# Reshaping an antibody interface on a fungal cupin domain

The starting design was an antibody Fv, with heavy (HC) and light (LC) chain variable domains lying across the strands and adjoining loops of a Cupin 2 conserved barrel domain-containing protein from Aureobasidium. All structures and binding effects described here came from computation, not experiment.

Target: MAPKSRKEAEAEVRGWGFSHVFTWTDRPNAHYPPHTHAGVTTHLVLKGSLTLTYPDDPDPRKEQCHVGDRFDVDANKCHEVWIGPEGCTYVIGE

Starting design: VH: QVQLQESGPGLVKPSETLSLTCAVSGHSISSGDDDGWIRQPPGRGLEWIGSIYDGGTTYTNPSLKSRATISVDTSKNQFSLKLNSVTAADTAVYYCARFMGTPDKQDYWGQGTLVTVSS VL: DIQLTQSPSFLSASVGDRVTIICRASQGDDTQFAWYQQKPGKAPKLLIYAFDNLASGVPSRFSGSGSGTEFTLTISSLQPEDFATYYCQQSDDDTITFGQGTKVEIK

Folding the sequences together gives this model.
């Protein structure tokens, strides 16, 4: 099956109920140190991979996300992200 | 808020090394940042020189790769450009910048500094 | 190697006009796309990120559109402060490229 286009993926994320939706591509091995966002955010991976952790959880675990995976981050939830070695393209809804 | 400021000599002799430093305030250099150098010859367009990412990985414009070195000093919250073997063609306004990451929805740029290569 | 070509390179317009600037890229896959505004003696300012999203503080009269290898910046009703040079920008995994610029001047 052909990969989902940017426009198709953005439409899907809008269908989940997010009003501001955009596609972002990060460089290989990018690191986002622990941080928060004021609102709920969603992420749909289109290409590449990333690793996610919630460092303030009692027993934090690293979660890998690949093409087709979705992860949501609750408002003000501290999270940390490592972008995979091929980079990562993903749709963000907020 | 985040502010960037270039510093370095405004005049460099041909064949010597151009050295610039960008001081970052209001945020630490380490947060998934794409920090880089851009130049603009007088009356001309923008040319990306290179970037340093997340405290170490560098990407450089292929046309400048043999001459340009970008480095970071996280203890001083600064990143730097060295451009070797300069000629008059390297005369330009040099900007440092932090390109947007996912949540900020804006870039941060220095004011720019003119570097003239002249005998 | 990404190459970006803007059209037009120059345009003359009046306050209130609708202005359209086109950027064509040699590559579309696995890239990011943005628009910048630059006034004389000033650093460039990000207008549009991620193809068609307004950067912080940018007035809603600016909009971006396009996909693949053709992208458009539109100013719906030109204001006096919009007379500037506009650059498109595209990046892939390891390269950032700017278009040659479009100068928008007062008619």
């Amino acid at each position: 099956m052909a990969p989902k286009s940017r426009k198709e993926a953005e439409a899907e994320v809008r269908g989940w109920g997010f009003s501001h939706v955009f596609t972002w591509t990060d460089r290989p091995n990018a690191h986002y140190p622990p941080h928060t966002h004021a609102g709920v955010t969603t992420h749909l991976v289109l290409k590449g991979s990333l690793t996610l952790t919630y460092p303030d959880d009692p027993d934090p675990r690293k979660e890998q996300c690949h093409v087709g995976d979705r992860f949501d981050v609750d408002a003000n939830k501290c999270h940390e992200v490592w972008i995979g070695p091929e980079g990562c393209t993903y749709v963000i809804g907020e | 808020q985040v502010q960037l400021q270039e510093s370095g000599p405004g005049l460099v002799k041909p064949s010597e090394t151009l050295s610039l430093t960008c001081a970052v305030s209001g945020h630490s250099i380490s947060s998934g940042d794409d920090d880089g150098w851009i130049r603009q010859p007088p009356g001309r367009g923008l040319e990306w020189i290179g970037s340093i990412y997340d405290g170490g990985t560098t990407y450089t414009n292929p046309s400048l790769k043999s001459r340009a070195t970008i480095s970071v000093d996280t203890s001083k919250n600064q990143f730097s450009l060295k451009l070797n073997s300069v000629t008059a063609a390297d005369t330009a306004v040099y900007y440092c910048a932090r390109f947007m990451g996912t949540p900020d929805k804006q870039d941060y740029w220095g004011q720019g500094t003119l570097v003239t290569v002249s005998s | 190697d990404i190459q970006l070509t803007q059209s037009p390179s120059f345009l003359s317009a009046s306050v209130g006009d609708r202005v359209t600037i086109i950027c064509r890229a040699s590559q579309g896959d696995d890239t990011q796309f943005a628009w910048y505004q630059q006034k004389p003696g000033k650093a460039p300012k990000l207008l549009i990120y991620a193809f068609d999203n307004l950067a912080s503080g940018v007035p809603s009269r600016f909009s971006g559109s396009g996909s693949g290898t053709e992208f458009t910046l539109t100013i719906s009703s030109l204001q006096p402060e919009d007379f500037a040079t506009y650059y498109c920008q595209q990046s892939d995994d390891d390269t950032i490229t700017f278009g040659q610029g479009t100068k928008v001047e007062i008619k």

Numbering runs sequentially along each chain, and residues without an HC or LC label belong to the target. CDR-H3 rested on the target's Trp24 and Ile92, while CDR-L2 covered Phe22 and reached the helix carrying Arg6. Both chains met at the loop residue Arg27. Each variant was compared with the working design, the best found up to that point.

## Charged contacts and the CDR-L2 edge

The first variant combined HC Gly32Ala with LC Phe51Asp. The glycine had made a backbone hydrogen bond with the target's His31, and the phenylalanine had packed against Arg6. The pair was predicted to diminish binding. The alanine kept the bond and added contact with Tyr32, and the aspartate formed a salt bridge with Arg6. However, LC Tyr49 lost its hydrogen bond to His20 and LC Ala50 left Phe22, losses that may have outweighed the gains.

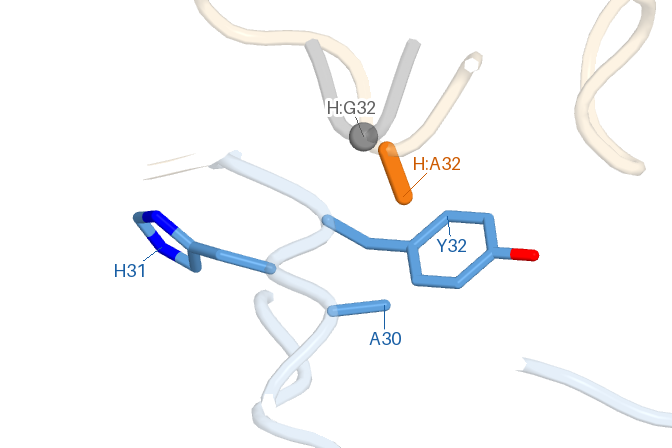
HC Gly32Ala beside target Ala30, His31 and Tyr32, with the old side chain gray, the new one orange and target residues blue. Each close-up shows one of several predicted models, with close polar atoms joined by dashes; a bond that most other predictions lack is treated as absent in the text.

HC Lys105Glu replaced a lysine that paired with the target's Glu94, while LC Asp94Ser changed a residue that only grazed Arg27. This variant was expected to be a weaker binder. The salt bridge vanished, and HC Thr102 shifted from Trp24 and Ile92 to Tyr32. Putting an acid where another acid had found its partner was the likely fault.

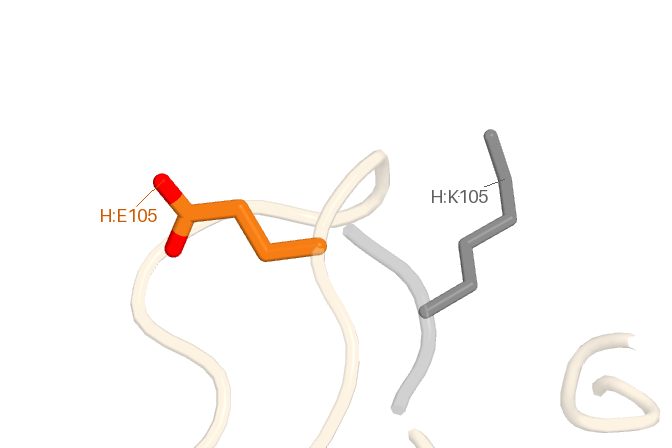
HC Lys105Glu, with the old binder laid onto the new pose and no target residue near enough to draw.

LC Phe51Ile came with LC Asp92Lys, altering one residue that lay against Arg6 and another that brushed Arg27. Predicted affinity hardly moved. The isoleucine still packed on Arg6, while the lysine found no stable partner. LC Asp94 gained a salt bridge to Arg27 as LC Asp30 lost one to Lys47, so the changes may have cancelled out.

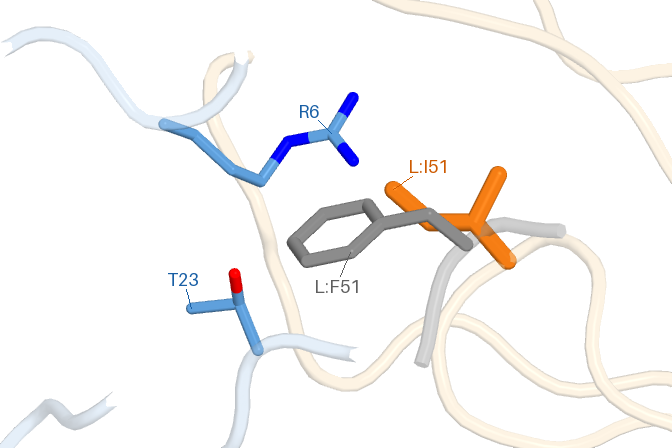
LC Phe51Ile with target Arg6 and Thr23.

LC Ala50Gln enlarged a residue sitting on Phe22, and LC Asp94Glu lengthened the acid at the edge of Arg27. The modelled interface deteriorated severely. No reliable binding arrangement emerged, so contacts could not be read, although glutamine may have been too bulky for the alanine's place.

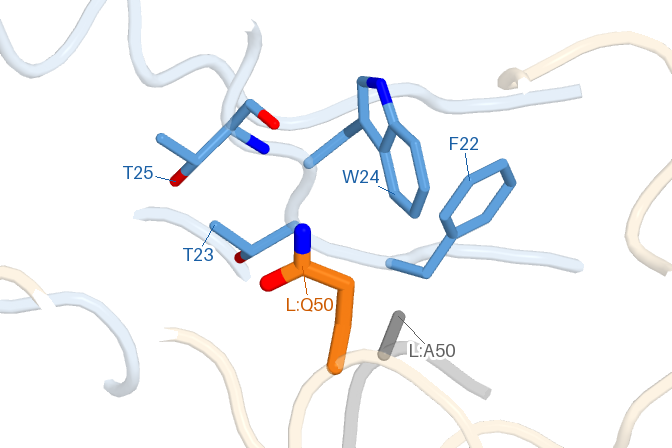
LC Ala50Gln with target Phe22, Thr23, Trp24 and Thr25.

## The Arg27 loop and the light chain

HC Asp54Asn and LC Asp93Leu removed two negative charges. The first aspartate had skimmed the target's Asn29, Ala30 and His31. The second had hydrogen-bonded to Arg27 through its backbone and packed on Pro28. Together the swaps were expected to enhance affinity greatly, and this became the working design. The leucine preserved the backbone bond, and the asparagine lightly touched His31. New contacts did not explain the gain. Perhaps the interface was spared the cost of drawing water away from acids that had no salt bridge.

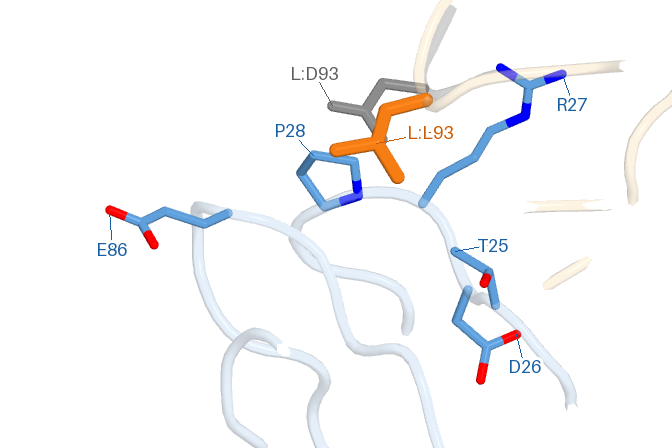
LC Asp93Leu with target Thr25, Asp26, Arg27, Pro28 and Glu86.

In LC Phe51Leu and LC Ile96Arg, the original residues had rested on Arg6 and just reached Arg27, respectively. Binding was predicted to diminish. The leucine stayed on Arg6, but hydrogen bonds from LC Tyr49 to His20 and from the LC Gly66 backbone to Arg6 disappeared. The new arginine lay near Arg27 and probably repelled it.

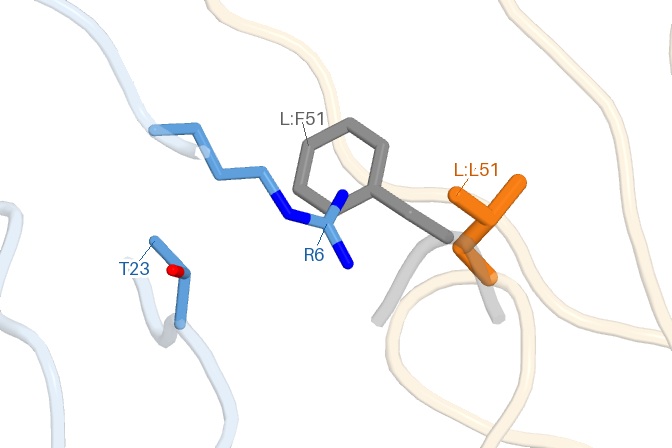
LC Phe51Leu with target Arg6 and Thr23.

LC Asp52Gly removed an acid that paired with Arg6 while lying near the target's Glu10. It was joined by LC Leu93Ile, at the backbone bond to Arg27. The result was expected to be a much weaker binder. Isoleucine retained that bond and packed on Pro28, whereas glycine made no lasting contact. The Arg6 salt bridge thus seemed worth more than relief from the neighbouring like charge.

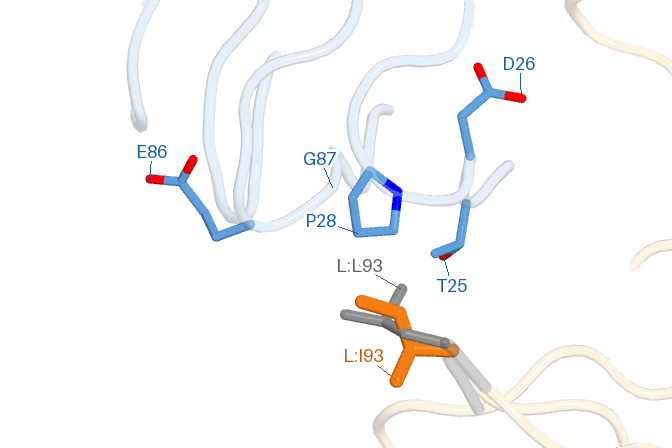
LC Leu93Ile with target Thr25, Asp26, Pro28, Glu86 and Gly87.

LC Gln32Ser shortened a side chain lying on Trp24, and LC Phe51Pro replaced the ring against Arg6. These swaps were expected to reduce affinity. Proline still met Arg6, but serine only grazed Thr25. Although LC Thr31 gained contacts with Thr23 and Thr25, LC Ala50 left Phe22 and LC Tyr49 lost its bond to His20. Poorer coverage of the target's aromatic residues was a plausible cause.

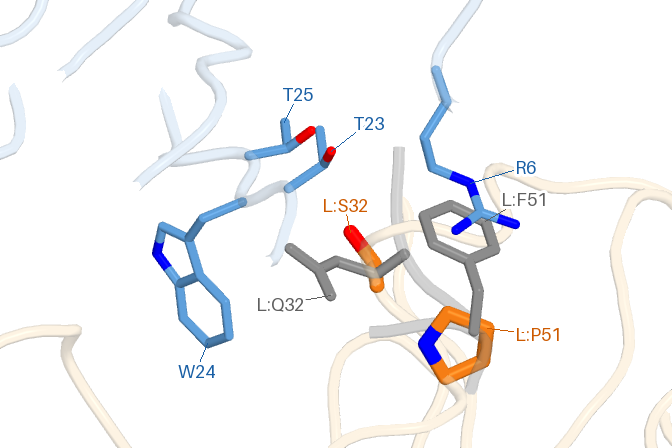
LC Gln32Ser and LC Phe51Pro with target Arg6, Thr23, Trp24 and Thr25.

## CDR-H3 and the face around Trp24

HC Pro103Ile was paired with LC Asp92Gln. In the working design the proline had no steady partner, and the aspartate barely reached Arg27. The modelled interface improved, and both swaps were carried forward. The isoleucine brushed His37 and the glutamine remained at the fringe of Arg27, so the contacts offered little explanation.

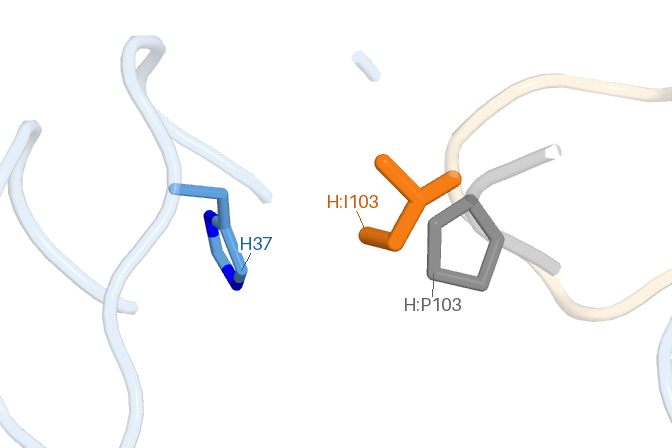
HC Pro103Ile with target His37.

HC Tyr53Phe removed the hydroxyl from a ring packed on Arg27 and Ala30. Alongside it, HC Thr102Asp changed a residue nestled among Phe22, Trp24 and Ile92. The combination was predicted to diminish binding. Phenylalanine kept only Ala30, and aspartate made only glancing contacts, including one with Glu94. A carboxylate probably suited this largely nonpolar patch poorly.

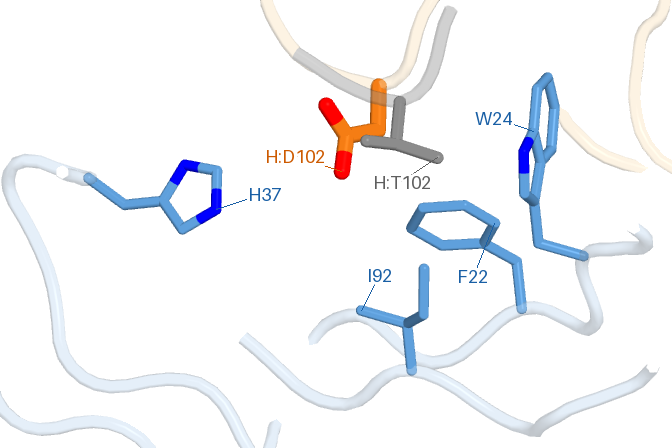
HC Thr102Asp with target Phe22, Trp24, His37 and Ile92.

HC Gly101Ala and LC Leu93Phe both added bulk. The glycine had grazed Trp24, while the leucine bonded to Arg27 through its backbone and by now also rested on Pro28. A weaker binder was expected. The alanine had no steady contact, yet the phenylalanine kept both interactions and added Thr25 and Gly87. The contacts left the decline unexplained, though CDR-H3 may have needed glycine's flexibility.

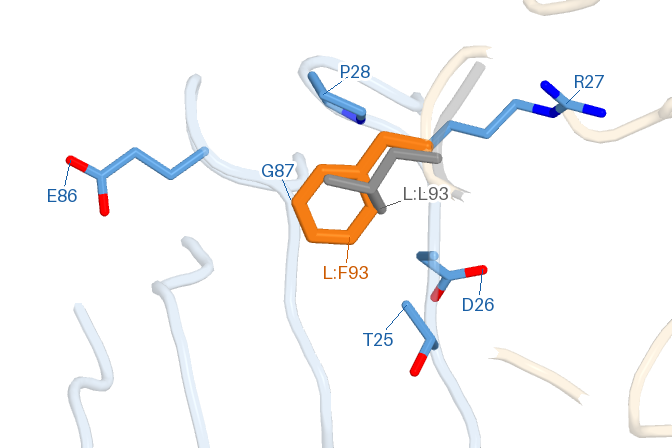
LC Leu93Phe with target Thr25, Asp26, Arg27, Pro28, Glu86 and Gly87.

HC Asp34Gly took away a salt-bridge partner of Arg27, and LC Ala50Val enlarged the residue on Phe22. Predicted affinity fell sharply. The glycine made no stable contact, and the valine lay on Thr23 and Trp24 instead of Phe22. Either the lost charge pair or the altered packing could have been responsible.

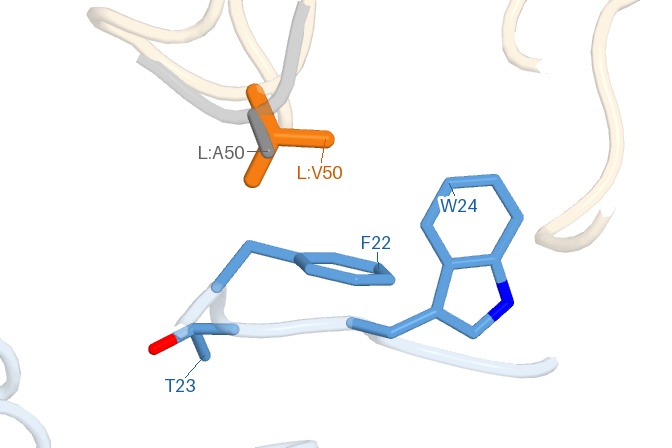
LC Ala50Val with target Phe22, Thr23 and Trp24.

HC Thr102Asp and LC Ala50Val were then tested together, replacing the threonine on Phe22, Trp24 and Ile92 and the alanine on Phe22. The modelled interface deteriorated markedly. This time the aspartate packed on Trp24 and Ile92 and hydrogen-bonded to Tyr90, while the valine again lay on Thr23 and Trp24. Every enlargement of LC Ala50 had accompanied a large predicted loss, suggesting a tight space, though none was tested alone.

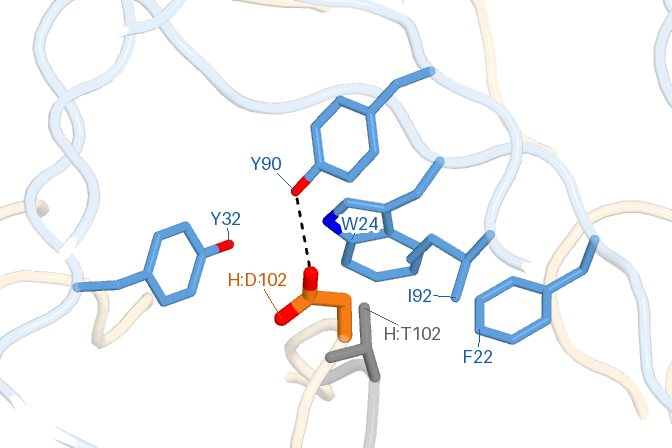
HC Thr102Asp with target Phe22, Trp24, Tyr32, Tyr90 and Ile92.

HC Tyr53Leu exchanged the ring on Arg27 and Ala30 for an aliphatic side chain, and LC Gln32Asn shortened the amide on Trp24. The pair was predicted to boost binding and entered the working design. Leucine kept both contacts. Asparagine packed on Trp24 and Thr25 and hydrogen-bonded to the Thr25 backbone, apparently offering a reach that suited this strand better than glutamine or serine. HC Ile103 also settled against Tyr32 and His35, although HC Thr102 left Phe22.

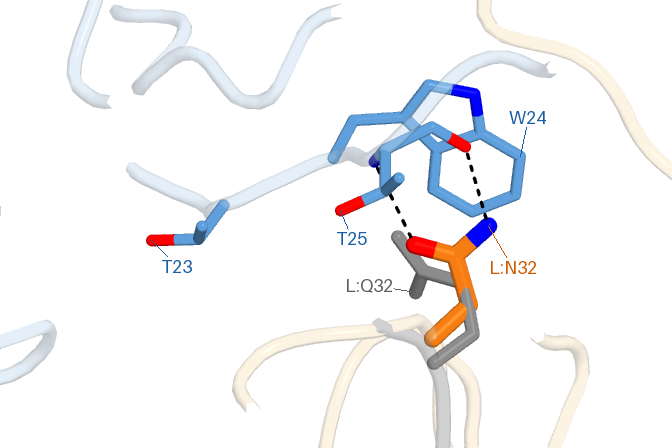
LC Gln32Asn with target Thr23, Trp24 and Thr25.

HC Thr102Pro altered the residue on Trp24 and Ile92, while LC Asp94Thr neutralized the acid at the margin of Arg27. Expected affinity was essentially unchanged, and the swaps were not kept. Proline packed on Phe22, Trp24 and Tyr32, and the new threonine still grazed Arg27. HC Asn54 gained a hydrogen bond to the His31 backbone as LC Ser91 lost one to Arg27, which looked like an even trade.

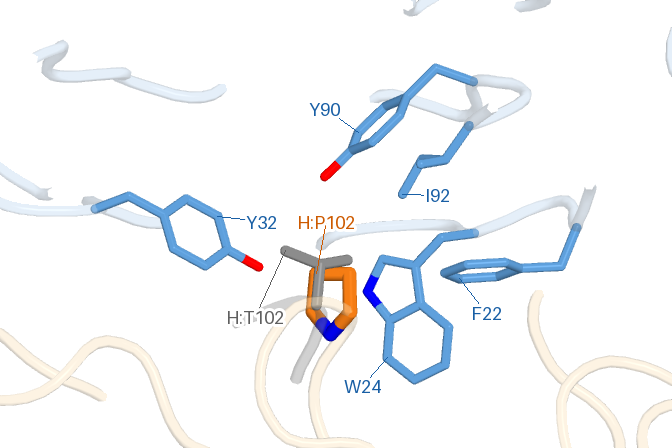
HC Thr102Pro with target Phe22, Trp24, Tyr32, Tyr90 and Ile92.

## The resulting interface

The best design carried HC Tyr53Leu, Asp54Asn and Pro103Ile with LC Gln32Asn, Asp92Gln and Asp93Leu. Its interface was modelled with confidence, and it was expected to be a far stronger binder than the starting design.

Final design: VH: QVQLQESGPGLVKPSETLSLTCAVSGHSISSGDDDGWIRQPPGRGLEWIGSILNGGTTYTNPSLKSRATISVDTSKNQFSLKLNSVTAADTAVYYCARFMGTIDKQDYWGQGTLVTVSS VL: DIQLTQSPSFLSASVGDRVTIICRASQGDDTNFAWYQQKPGKAPKLLIYAFDNLASGVPSRFSGSGSGTEFTLTISSLQPEDFATYYCQQSQLDTITFGQGTKVEIK

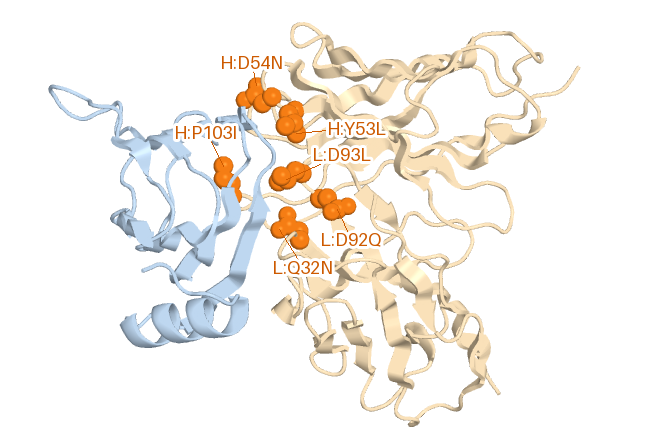
The whole final complex, with the target pale blue, the binder pale orange and side chains that differ from the start shown as orange spheres.

Because swaps came in pairs, preferences at single positions remained inferences. The predictions favored keeping three salt bridges: HC Asp34 with the target's Arg27, LC Asp52 with Arg6, and HC Lys105 with Glu94. Acids without such a partner seemed better replaced by neutral residues, as at HC 54, LC 92 and LC 93, where CDR-L3 held Arg27 through its backbone.

Across the target's Phe22, Trp24 and Ile92, the models favored uncharged side chains of fitting size: alanine at LC 50, methionine left at HC 100, threonine or proline at HC 102, and asparagine at LC 32. Aliphatic residues suited HC 53, HC 103 and LC 93, while phenylalanine or isoleucine served against Arg6 at LC 51. The predictions argued against enlarging LC Ala50, placing an acid at HC 102 or HC 105, and bringing a positive charge close to Arg27 at LC 96.